# Exploring a minibinder for a Sphingobacterium peptidase C39 domain

The target is a peptidase C39 domain-containing protein from an unclassified Sphingobacterium.

Target sequence: MKFFKKIRRGNRLDLEGSCKFILDFYDITYRKIDLSALIATYQDWQSVQTIRDILFGYGIDSTRVAGANKYAEVDLPFIGVFRRGDLCFTGFTVVIAIDWANVTLFDPFVKKQQIITLNDFNSLDISDLLLLNRGVHTGR

Starting minibinder: LEAILRLLKSAGEGSAATLRKAPAYILRNIPALSDEDLDEFIEAARKYIGKYEERAERLIRFLEKLRASR

A model of the two together, with the target as the first chain:
């Protein structure tokens, strides 16, 4: 795979990167030390429930749905839960735009927004989507 | 939501799952929580040290940082 340019074991910083990107996208005020402390309360940083709990703390509700090919009916942004079976890794990409040819997403390995082709996006092993909804409260 | 926080306060009757969920629930409700509420949660978390030491210590550290940032 030529997107997500690094081939390495994922780590907790990949989760933190995806969380920061989402909070920045929603313009939610947070302090890095508070986010790091919240993430540090979890032992299972690759669990879907972990990222859902973190975002819940910052006022972002989520709904987990299965299936990789229902993107046209999904509000943006959403989280794609992808797996790297060759690395025994579960990651969280944040998709912020999709059109007929391209997907704009956050790459947690490079920690940068990228534009990739829809074909390349469909080649990701995305098992689930997290549909996001801004809740009533914001955390710190 | 509030059930998790009440269970945490119930003198150590909570489970490891209670300690796992508490940080996010506390953070989401922070506008409604006083400094006294945070102190009570710290004391409640201390009652779990004998049973879930690592998780309780992580929760206590989180709460202390959260309180200090107010």
């Amino acid at each position: 795979m030529k997107f997500f340019k690094k081939i390495r074991r994922g780590n907790r910083l990949d989760l933190e990167g995806s969380c920061k990107f989402i909070l920045d996208f929603y313009d939610i005020t947070y302090r890095k030390i508070d986010l790091s402390a919240l993430i540090a309360t979890y032992q299972d940083w690759q669990s879907v429930q972990t990222i859902r709990d973190i975002l819940f703390g910052y006022g972002i509700d989520s709904t987990r749905v299965a299936g990789a090919n229902k993107y046209a009916e999904v509000d943006l942004p959403f989280i794609g839960v992808f797996r790297r079976g060759d690395l025994c890794f579960t990651g969280f990409t944040v998709v912020i735009a999709i059109d007929w040819a391209n997907v704009t997403l956050f790459d947690p390995f490079v920690k940068k927004q990228q534009i990739i082709t829809l074909n390349d996006f469909n080649s990701l092993d995305i098992s689930d989507l997290l549909l996001l909804n801004r809740g009533v409260h914001t955390g710190r | 939501l509030e059930a998790i926080l009440r269970l945490l306060k119930s003198a150590g009757e909570g489970s490891a799952a209670t300690l796992r969920k508490a940080p996010a629930y506390i953070l989401r409700n922070i506008p409604a929580l006083s400094d006294e509420d945070l102190d009570e949660f710290i004391e409640a978390a201390r009652k779990y040290i004998g049973k879930y030491e690592e998780r309780a210590e992580r929760l206590i550290r989180f709460l202390e940082k959260l309180r200090a940032s107010r």

All structures here are computed, and every verdict on binding is a prediction drawn from them rather than a measurement.

## 1. R58Y

R58, in helix 4 of the binder, rests against the target's T41. Replacing it with tyrosine gives a poorer predicted binder than the starting design, which remains the template, the best design so far and the basis for each new variant. The variant has no reliable docked position. A rigid ring may fit beside T41 less readily than arginine's flexible chain.

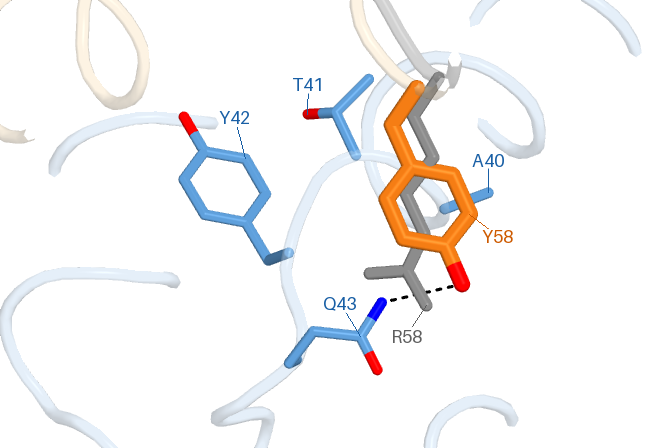
R58Y near the target's A40, T41, Y42 and Q43, with the old side chain in gray, the new one in orange and target residues in blue. Here and below, any dashes link polar atoms that lie close in one sampled model; only those that persist from model to model count as bonds in the text.

## 2. Y25F

The binder's Y25, in helix 2, lies against the target's F56, and phenylalanine removes only its hydroxyl. The modelled interface deteriorates, and the substitution is dropped. The binder can no longer be placed with confidence. The hydroxyl may suit a partly exposed position, but the original ring contact does not explain the loss.

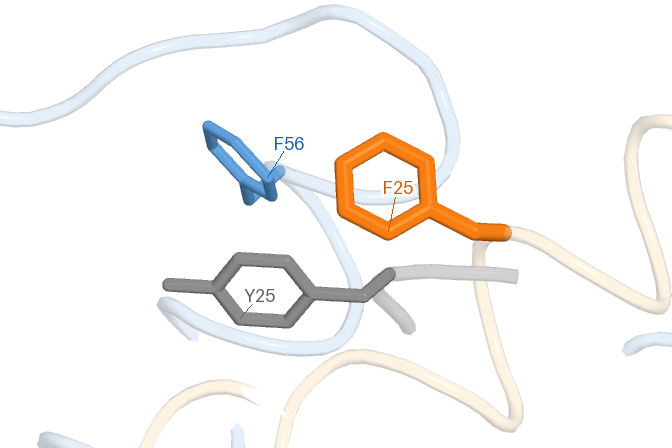
Y25F beside the target's F56.

## 3. Y25I + R55Q

Isoleucine replaces the binder's ring next to target F56, while glutamine replaces R55, a helix 4 residue that only grazes target Q43. Predicted binding is weaker, so neither is kept. No dependable complex emerges. Since phenylalanine also fell short at position 25, losing tyrosine is a plausible cause, though R55Q could contribute.

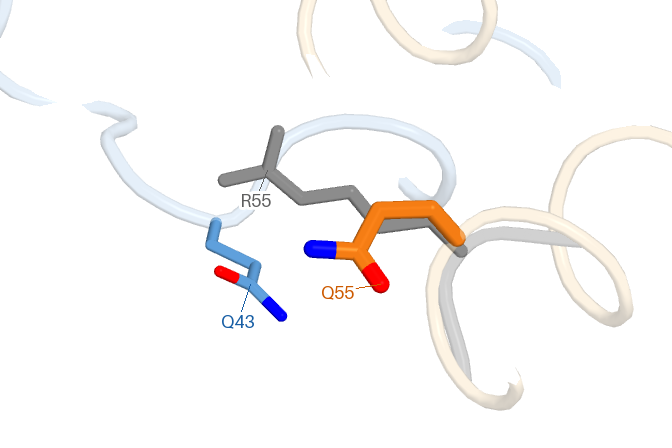
R55Q near the target's Q43, with the variant laid onto the earlier design's pose.

## 4. R28Q

R28, in the binder's helix 2, lies across the target's F56, G57 and G59. It hydrogen-bonds to the F56 backbone, shares a backbone-to-backbone hydrogen bond with G57 and forms a salt bridge with D61. With glutamine here, the design is a poorer predicted binder and is set aside. Its placement on the target is uncertain. Glutamine is shorter and neutral, so losing the reach and charge needed for D61 is a likely reason.

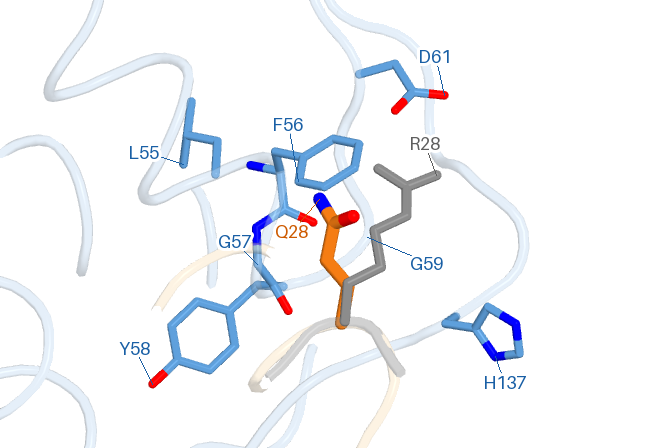
R28Q near the target's F56, G57, G59 and D61, with the variant laid onto the earlier design's pose.

## 5. E54Q

The binder's E54, in helix 4, makes a hydrogen bond to the target's Q43. Swapping its acid for an amide leaves predicted binding essentially unchanged, and the template keeps E54. Glutamine bonds to Q43 too, which suggests that this neutral partner needs a polar group but not a charge.

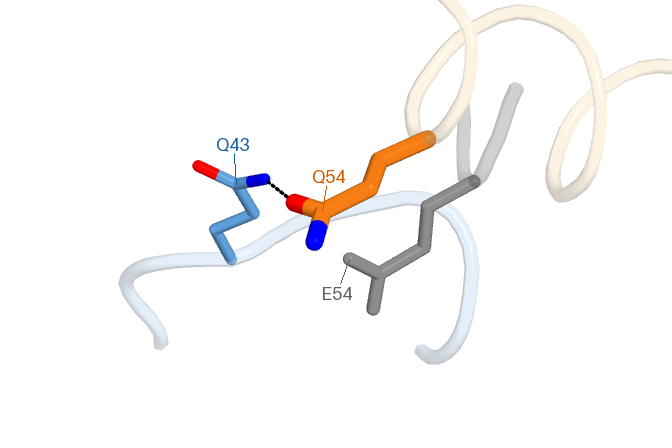
E54Q beside the target's Q43.

## 6. R55E + R70L

Two binder arginines change together: R55, which brushes target Q43, and the terminal R70, which has no lasting contact with the target. The modelled interface deteriorates, and both arginines stay. The variant finds no trustworthy docking arrangement. Such sparse original contacts explain little, although the pair does make the binder's net charge more negative.

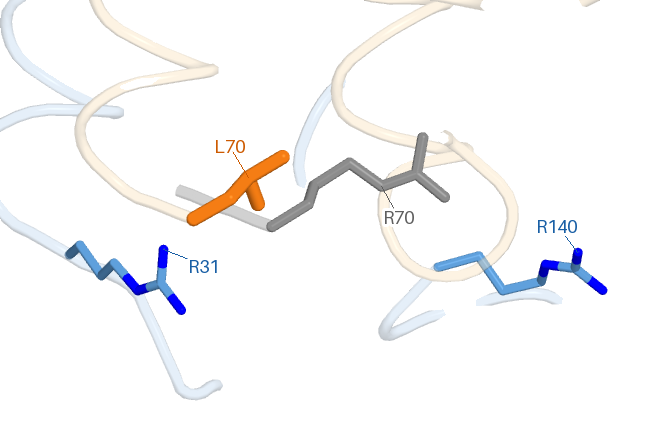
R70L near the target's R31 and R140.

## 7. S69W

S69 sits in the binder's C-terminal loop and hydrogen-bonds to the target's R31. Tryptophan in its place makes predicted binding weaker and is discarded. The model cannot settle on a bound arrangement, perhaps because the large indole is hard to accommodate where a small serine sat.

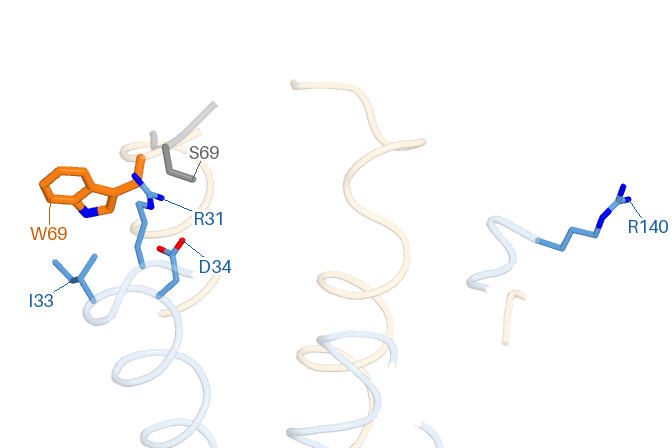
S69W near the target's R31, I33 and D34.

## 8. K65H

K65, late in the binder's helix 4, makes only glancing contact with the target's A37. With histidine, the modelled interface improves greatly, and this variant becomes the template.

H65 packs against the target's I33 and A37 and hydrogen-bonds to D34. That stretch of target helix mixes nonpolar side chains with an acid, and imidazole appears to serve both, offering a flat face for packing and a nitrogen for hydrogen bonding. A compact ring also has less flexibility to give up than lysine.

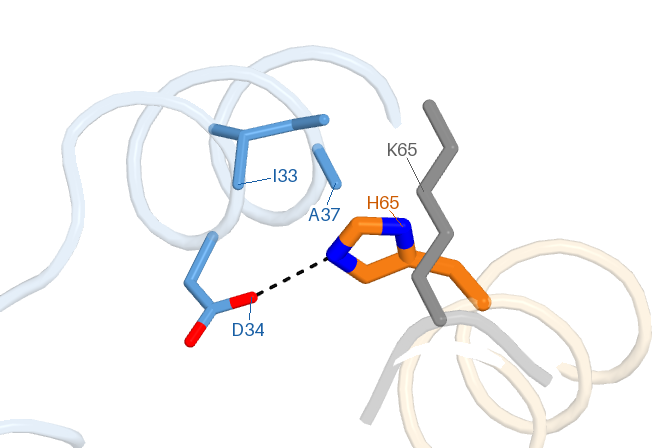
K65H beside the target's I33, D34 and A37.

## 9. L66F

Next along the binder's helix 4, L66 just reaches the target's D34. Phenylalanine yields a poorer predicted binder than the K65H template, so leucine stays. F66 does pack against D34, but a nonpolar ring is probably an unrewarding neighbour for a carboxylate, which prefers water or a hydrogen-bond donor.

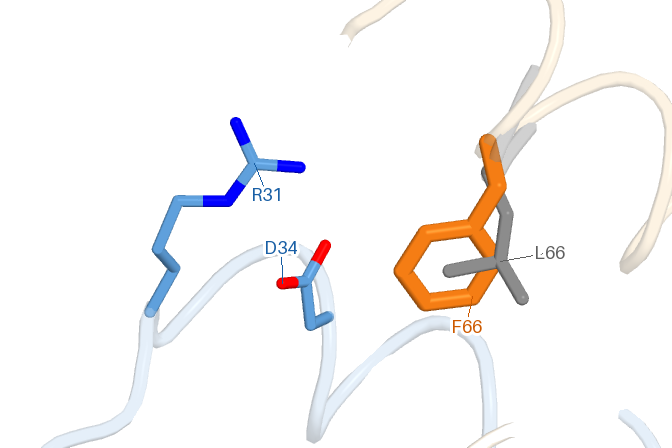
L66F near the target's R31 and D34.

## 10. S69A

In the current template, the binder's S69 hydrogen-bonds to target R31 through both its backbone and its side chain. Trimming it to alanine makes no appreciable difference to predicted binding, and serine is retained. A69 preserves the backbone bond, so the hydroxyl seems dispensable.

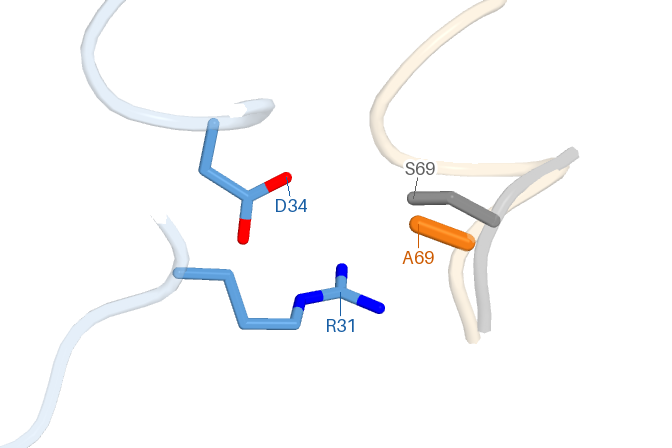
S69A near the target's R31 and D34.

## 11. R28D

Aspartate reverses the charge of the binder's R28, which spans the target's F56, G57 and G59 and pairs with D61. Predicted binding is much weaker, and the substitution is rejected. No convincing bound structure remains. A short acid cannot cover the same surface, and it would likely be repelled by D61.

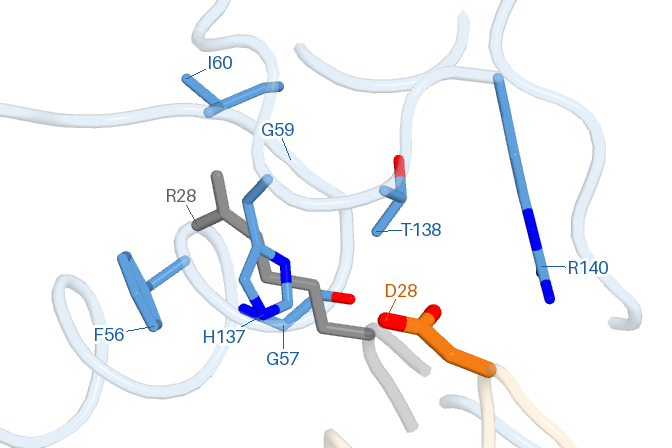
R28D near the target's F56, G57, G59 and I60.

## 12. F62W

From the binder's helix 4, F62 nestles against the target's A37, L38 and T41. Enlarging the ring to tryptophan causes the modelled interface to deteriorate sharply, so F62 stays. W62 touches the same residues, and the contacts alone do not account for the drop. One possibility is that phenylalanine already fills this patch, leaving indole to fit with strain.

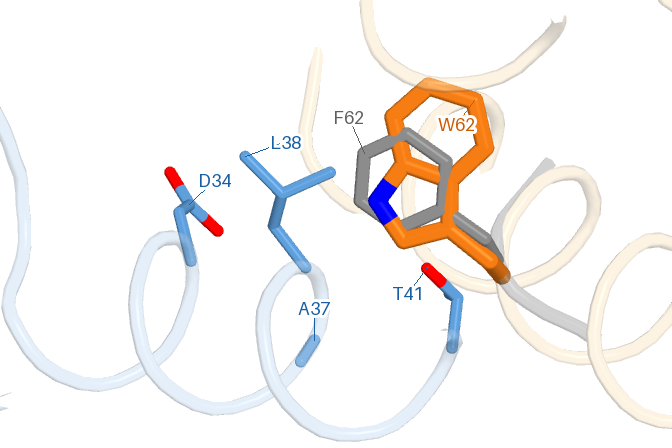
F62W against the target's A37, L38 and T41.

## 13. I30R + S69N

The binder's I30, in helix 2, has no persistent contact with the target, while S69 hydrogen-bonds to target R31. With arginine and asparagine at these positions, the design is a better predicted binder. Both substitutions join K65H in the template.

N69 keeps the backbone bond to R31, gives up the side-chain bond and adds packing against target I33. The new R30 still stays clear of the target. The I33 contact may help, but so might an indirect effect of R30, and this variant cannot separate them.

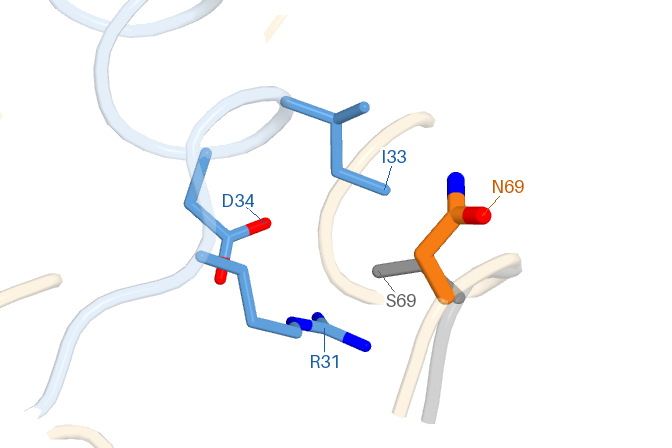
S69N beside the target's R31, I33 and D34.

## 14. H65Y + L66H

Tyrosine replaces the binder's H65, which engages the target's I33, D34 and A37, and histidine replaces L66, at the fringe of D34. The pair makes predicted binding far weaker and is not carried forward.

Y65 retains histidine's contacts and adds a hydrogen bond to the I33 backbone, while H66 has no steady partner. Elsewhere, binder R20 gains packing with target Q49, but binder F62 loses target L38 and binder N69 loses target I33. Helix 4 may be seated less well, through either substitution or both.

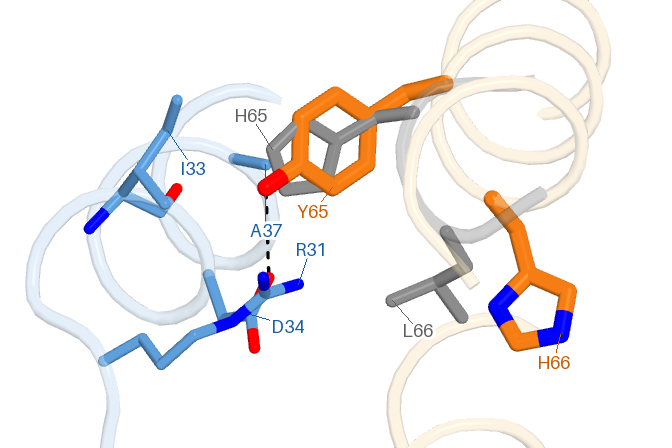
H65Y + L66H near the target's R31, I33, D34 and A37.

## 15. R28Q

Glutamine is now tested on the updated template, where the binder's R28 holds its contacts with target F56, G57, G59 and D61 and also packs and hydrogen-bonds with H137. The modelled interface deteriorates markedly, and the template stands.

Q28 still bonds to the F56 backbone and lies against F56 and G57. It loses G59, D61, H137 and the backbone bond with G57. Binder L27 picks up target L38, but the salt bridge from binder K21 to target D53 disappears. Glutamine seems able to reproduce only the nearer part of arginine's network.

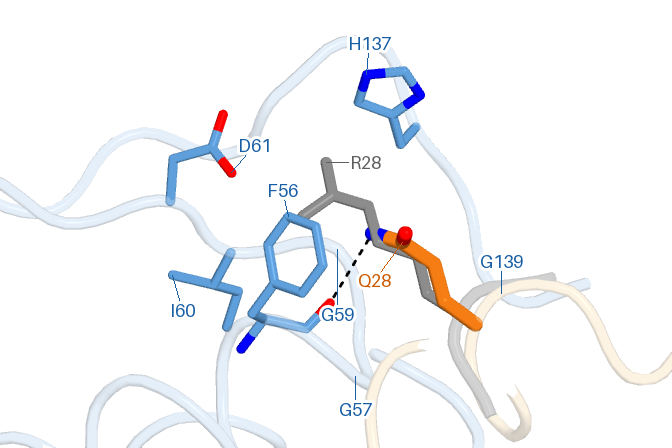
R28Q near the target's F56, G57, G59, D61 and H137.

## 16. R28F

Phenylalanine puts a nonpolar ring in place of the binder's R28 and its links to the target's F56–G59 stretch, D61 and H137. The result is a much poorer predicted binder, and arginine stays.

F28 merely skims the target's F56, G57, G59 and V136–T138, with no hydrogen bonds or salt bridge. Binder R20 gains target Q49, while binder R30 comes close to the like-charged target R31. Bulk apparently cannot replace hydrogen-bond donors and a positive charge at this site.

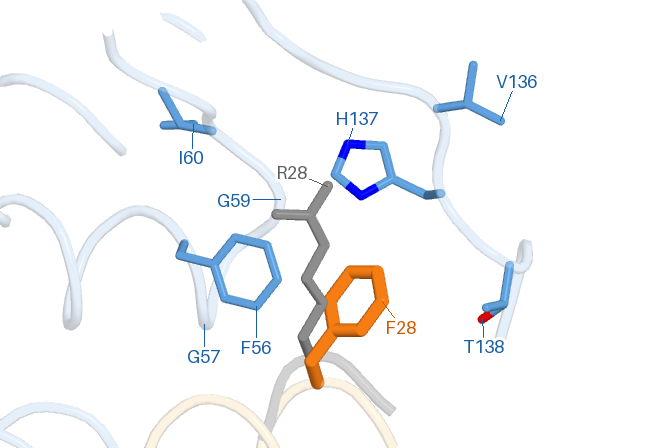
R28F near the target's F56, G57, G59 and H137.

## 17. A17E

A17 lies in the binder's helix 2 and makes no regular contact with the target. With glutamate here, predicted binding is stronger, and A17E enters the template. E17 makes no regular contact either, so the interface offers no direct explanation. It might steady the helix by pairing with the binder's own R20 or K21, about a turn away.

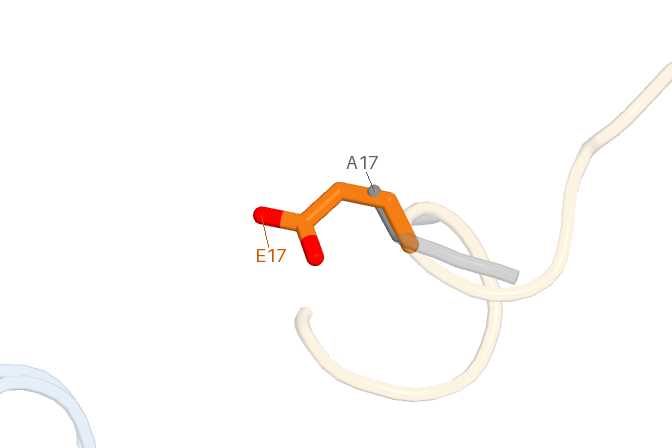
A17E, with no target residue close enough to be drawn.

## 18. A24M + R28N

In the binder's helix 2, A24 sits against target D53, and R28, one turn on, reaches across F56, G57 and G59 to D61. Methionine and asparagine at these positions make the modelled interface deteriorate substantially, and neither is adopted.

M24 touches both D53 and F56, but N28 retains only packing with F56. Binder K21 loses its salt bridge to target D53, and binder R58 loses a hydrogen bond to the target's A40 backbone. Given the other results at position 28, losing arginine is the likeliest cause, though methionine may add to it.

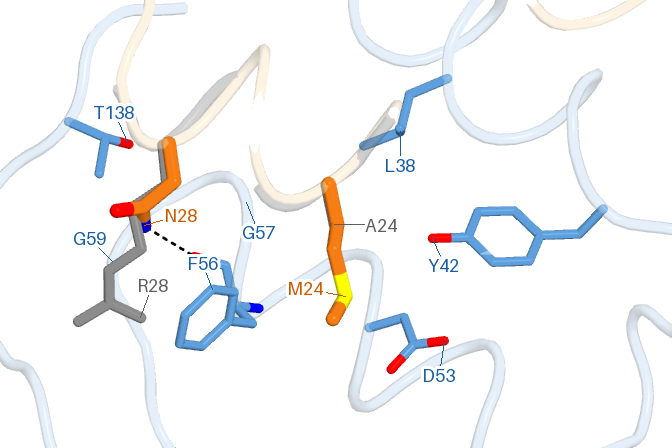
A24M + R28N near the target's D53, F56, G57 and G59.

## 19. A24Y + N69M

Tyrosine replaces the binder's A24, next to target D53. Methionine replaces N69, which bonds through its backbone to target R31 and rests on I33. Predicted binding is far weaker, leaving the template as it was.

The binder docks differently. Y24 now packs with the target's I28 and Y58, hydrogen-bonds to the T29 backbone and makes a backbone-to-backbone bond with G57. M69 lies on the target's D34, A37, L38 and T41, much of the patch that binder F62 covers in the template. Tyrosine may be too large for the original seat, but either substitution could drive the move.

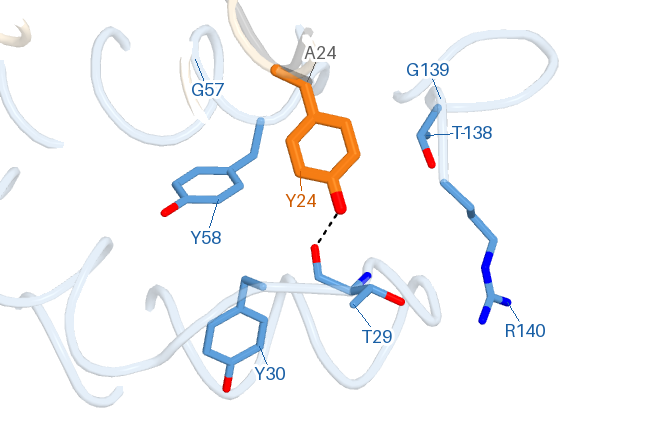
A24Y near the target's T29, Y30, G57 and Y58, with the old binder laid onto the new pose.

## The final design

The best design is variant 17, carrying A17E + I30R + K65H + S69N. It is a far better predicted binder than the starting design, and its interface is modelled with confidence.

Final sequence: LEAILRLLKSAGEGSAETLRKAPAYILRNRPALSDEDLDEFIEAARKYIGKYEERAERLIRFLEHLRANR

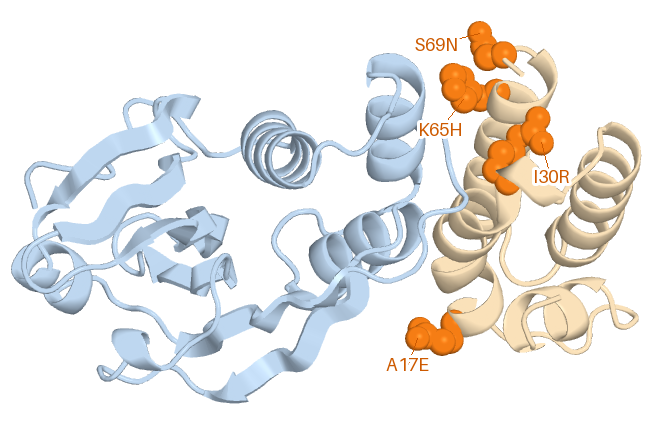
The final complex, with the target in pale blue, the binder in pale orange and side chains that differ from the start as orange spheres.

## What this target wants

On binder helix 2, the predictions favor arginine at 28, long enough to cross the target's F56–G59 stretch and charged to pair with D61. Every variant lacking it fares worse. They also favor tyrosine at 25 against target F56. Small alanine at 24 looks the safer choice, although larger residues were tried only in pairs. In the final model, binder R20 and K21 form salt bridges with target D53, and binder P23, L27 and P31 add packing, but these positions were not varied.

On helix 4, the predictions favor phenylalanine at 62 over the target's A37, L38 and T41, and histidine at 65 to combine packing on I33 and A37 with a hydrogen bond to D34. Arginine is preferred to tyrosine at 58, while either glutamate or glutamine at 54 can meet target Q43. In the tail, position 69 bonds to target R31 through its backbone, and modest side chains suit it. Away from the interface, glutamate at 17 is favored, as is arginine at 30 when paired with N69.

The main things the predictions warn against are removing R28 and putting bulky aromatics at 58, 66 or 69, or a larger one at 62. On this surface, extra contacts alone do not ensure stronger predicted binding.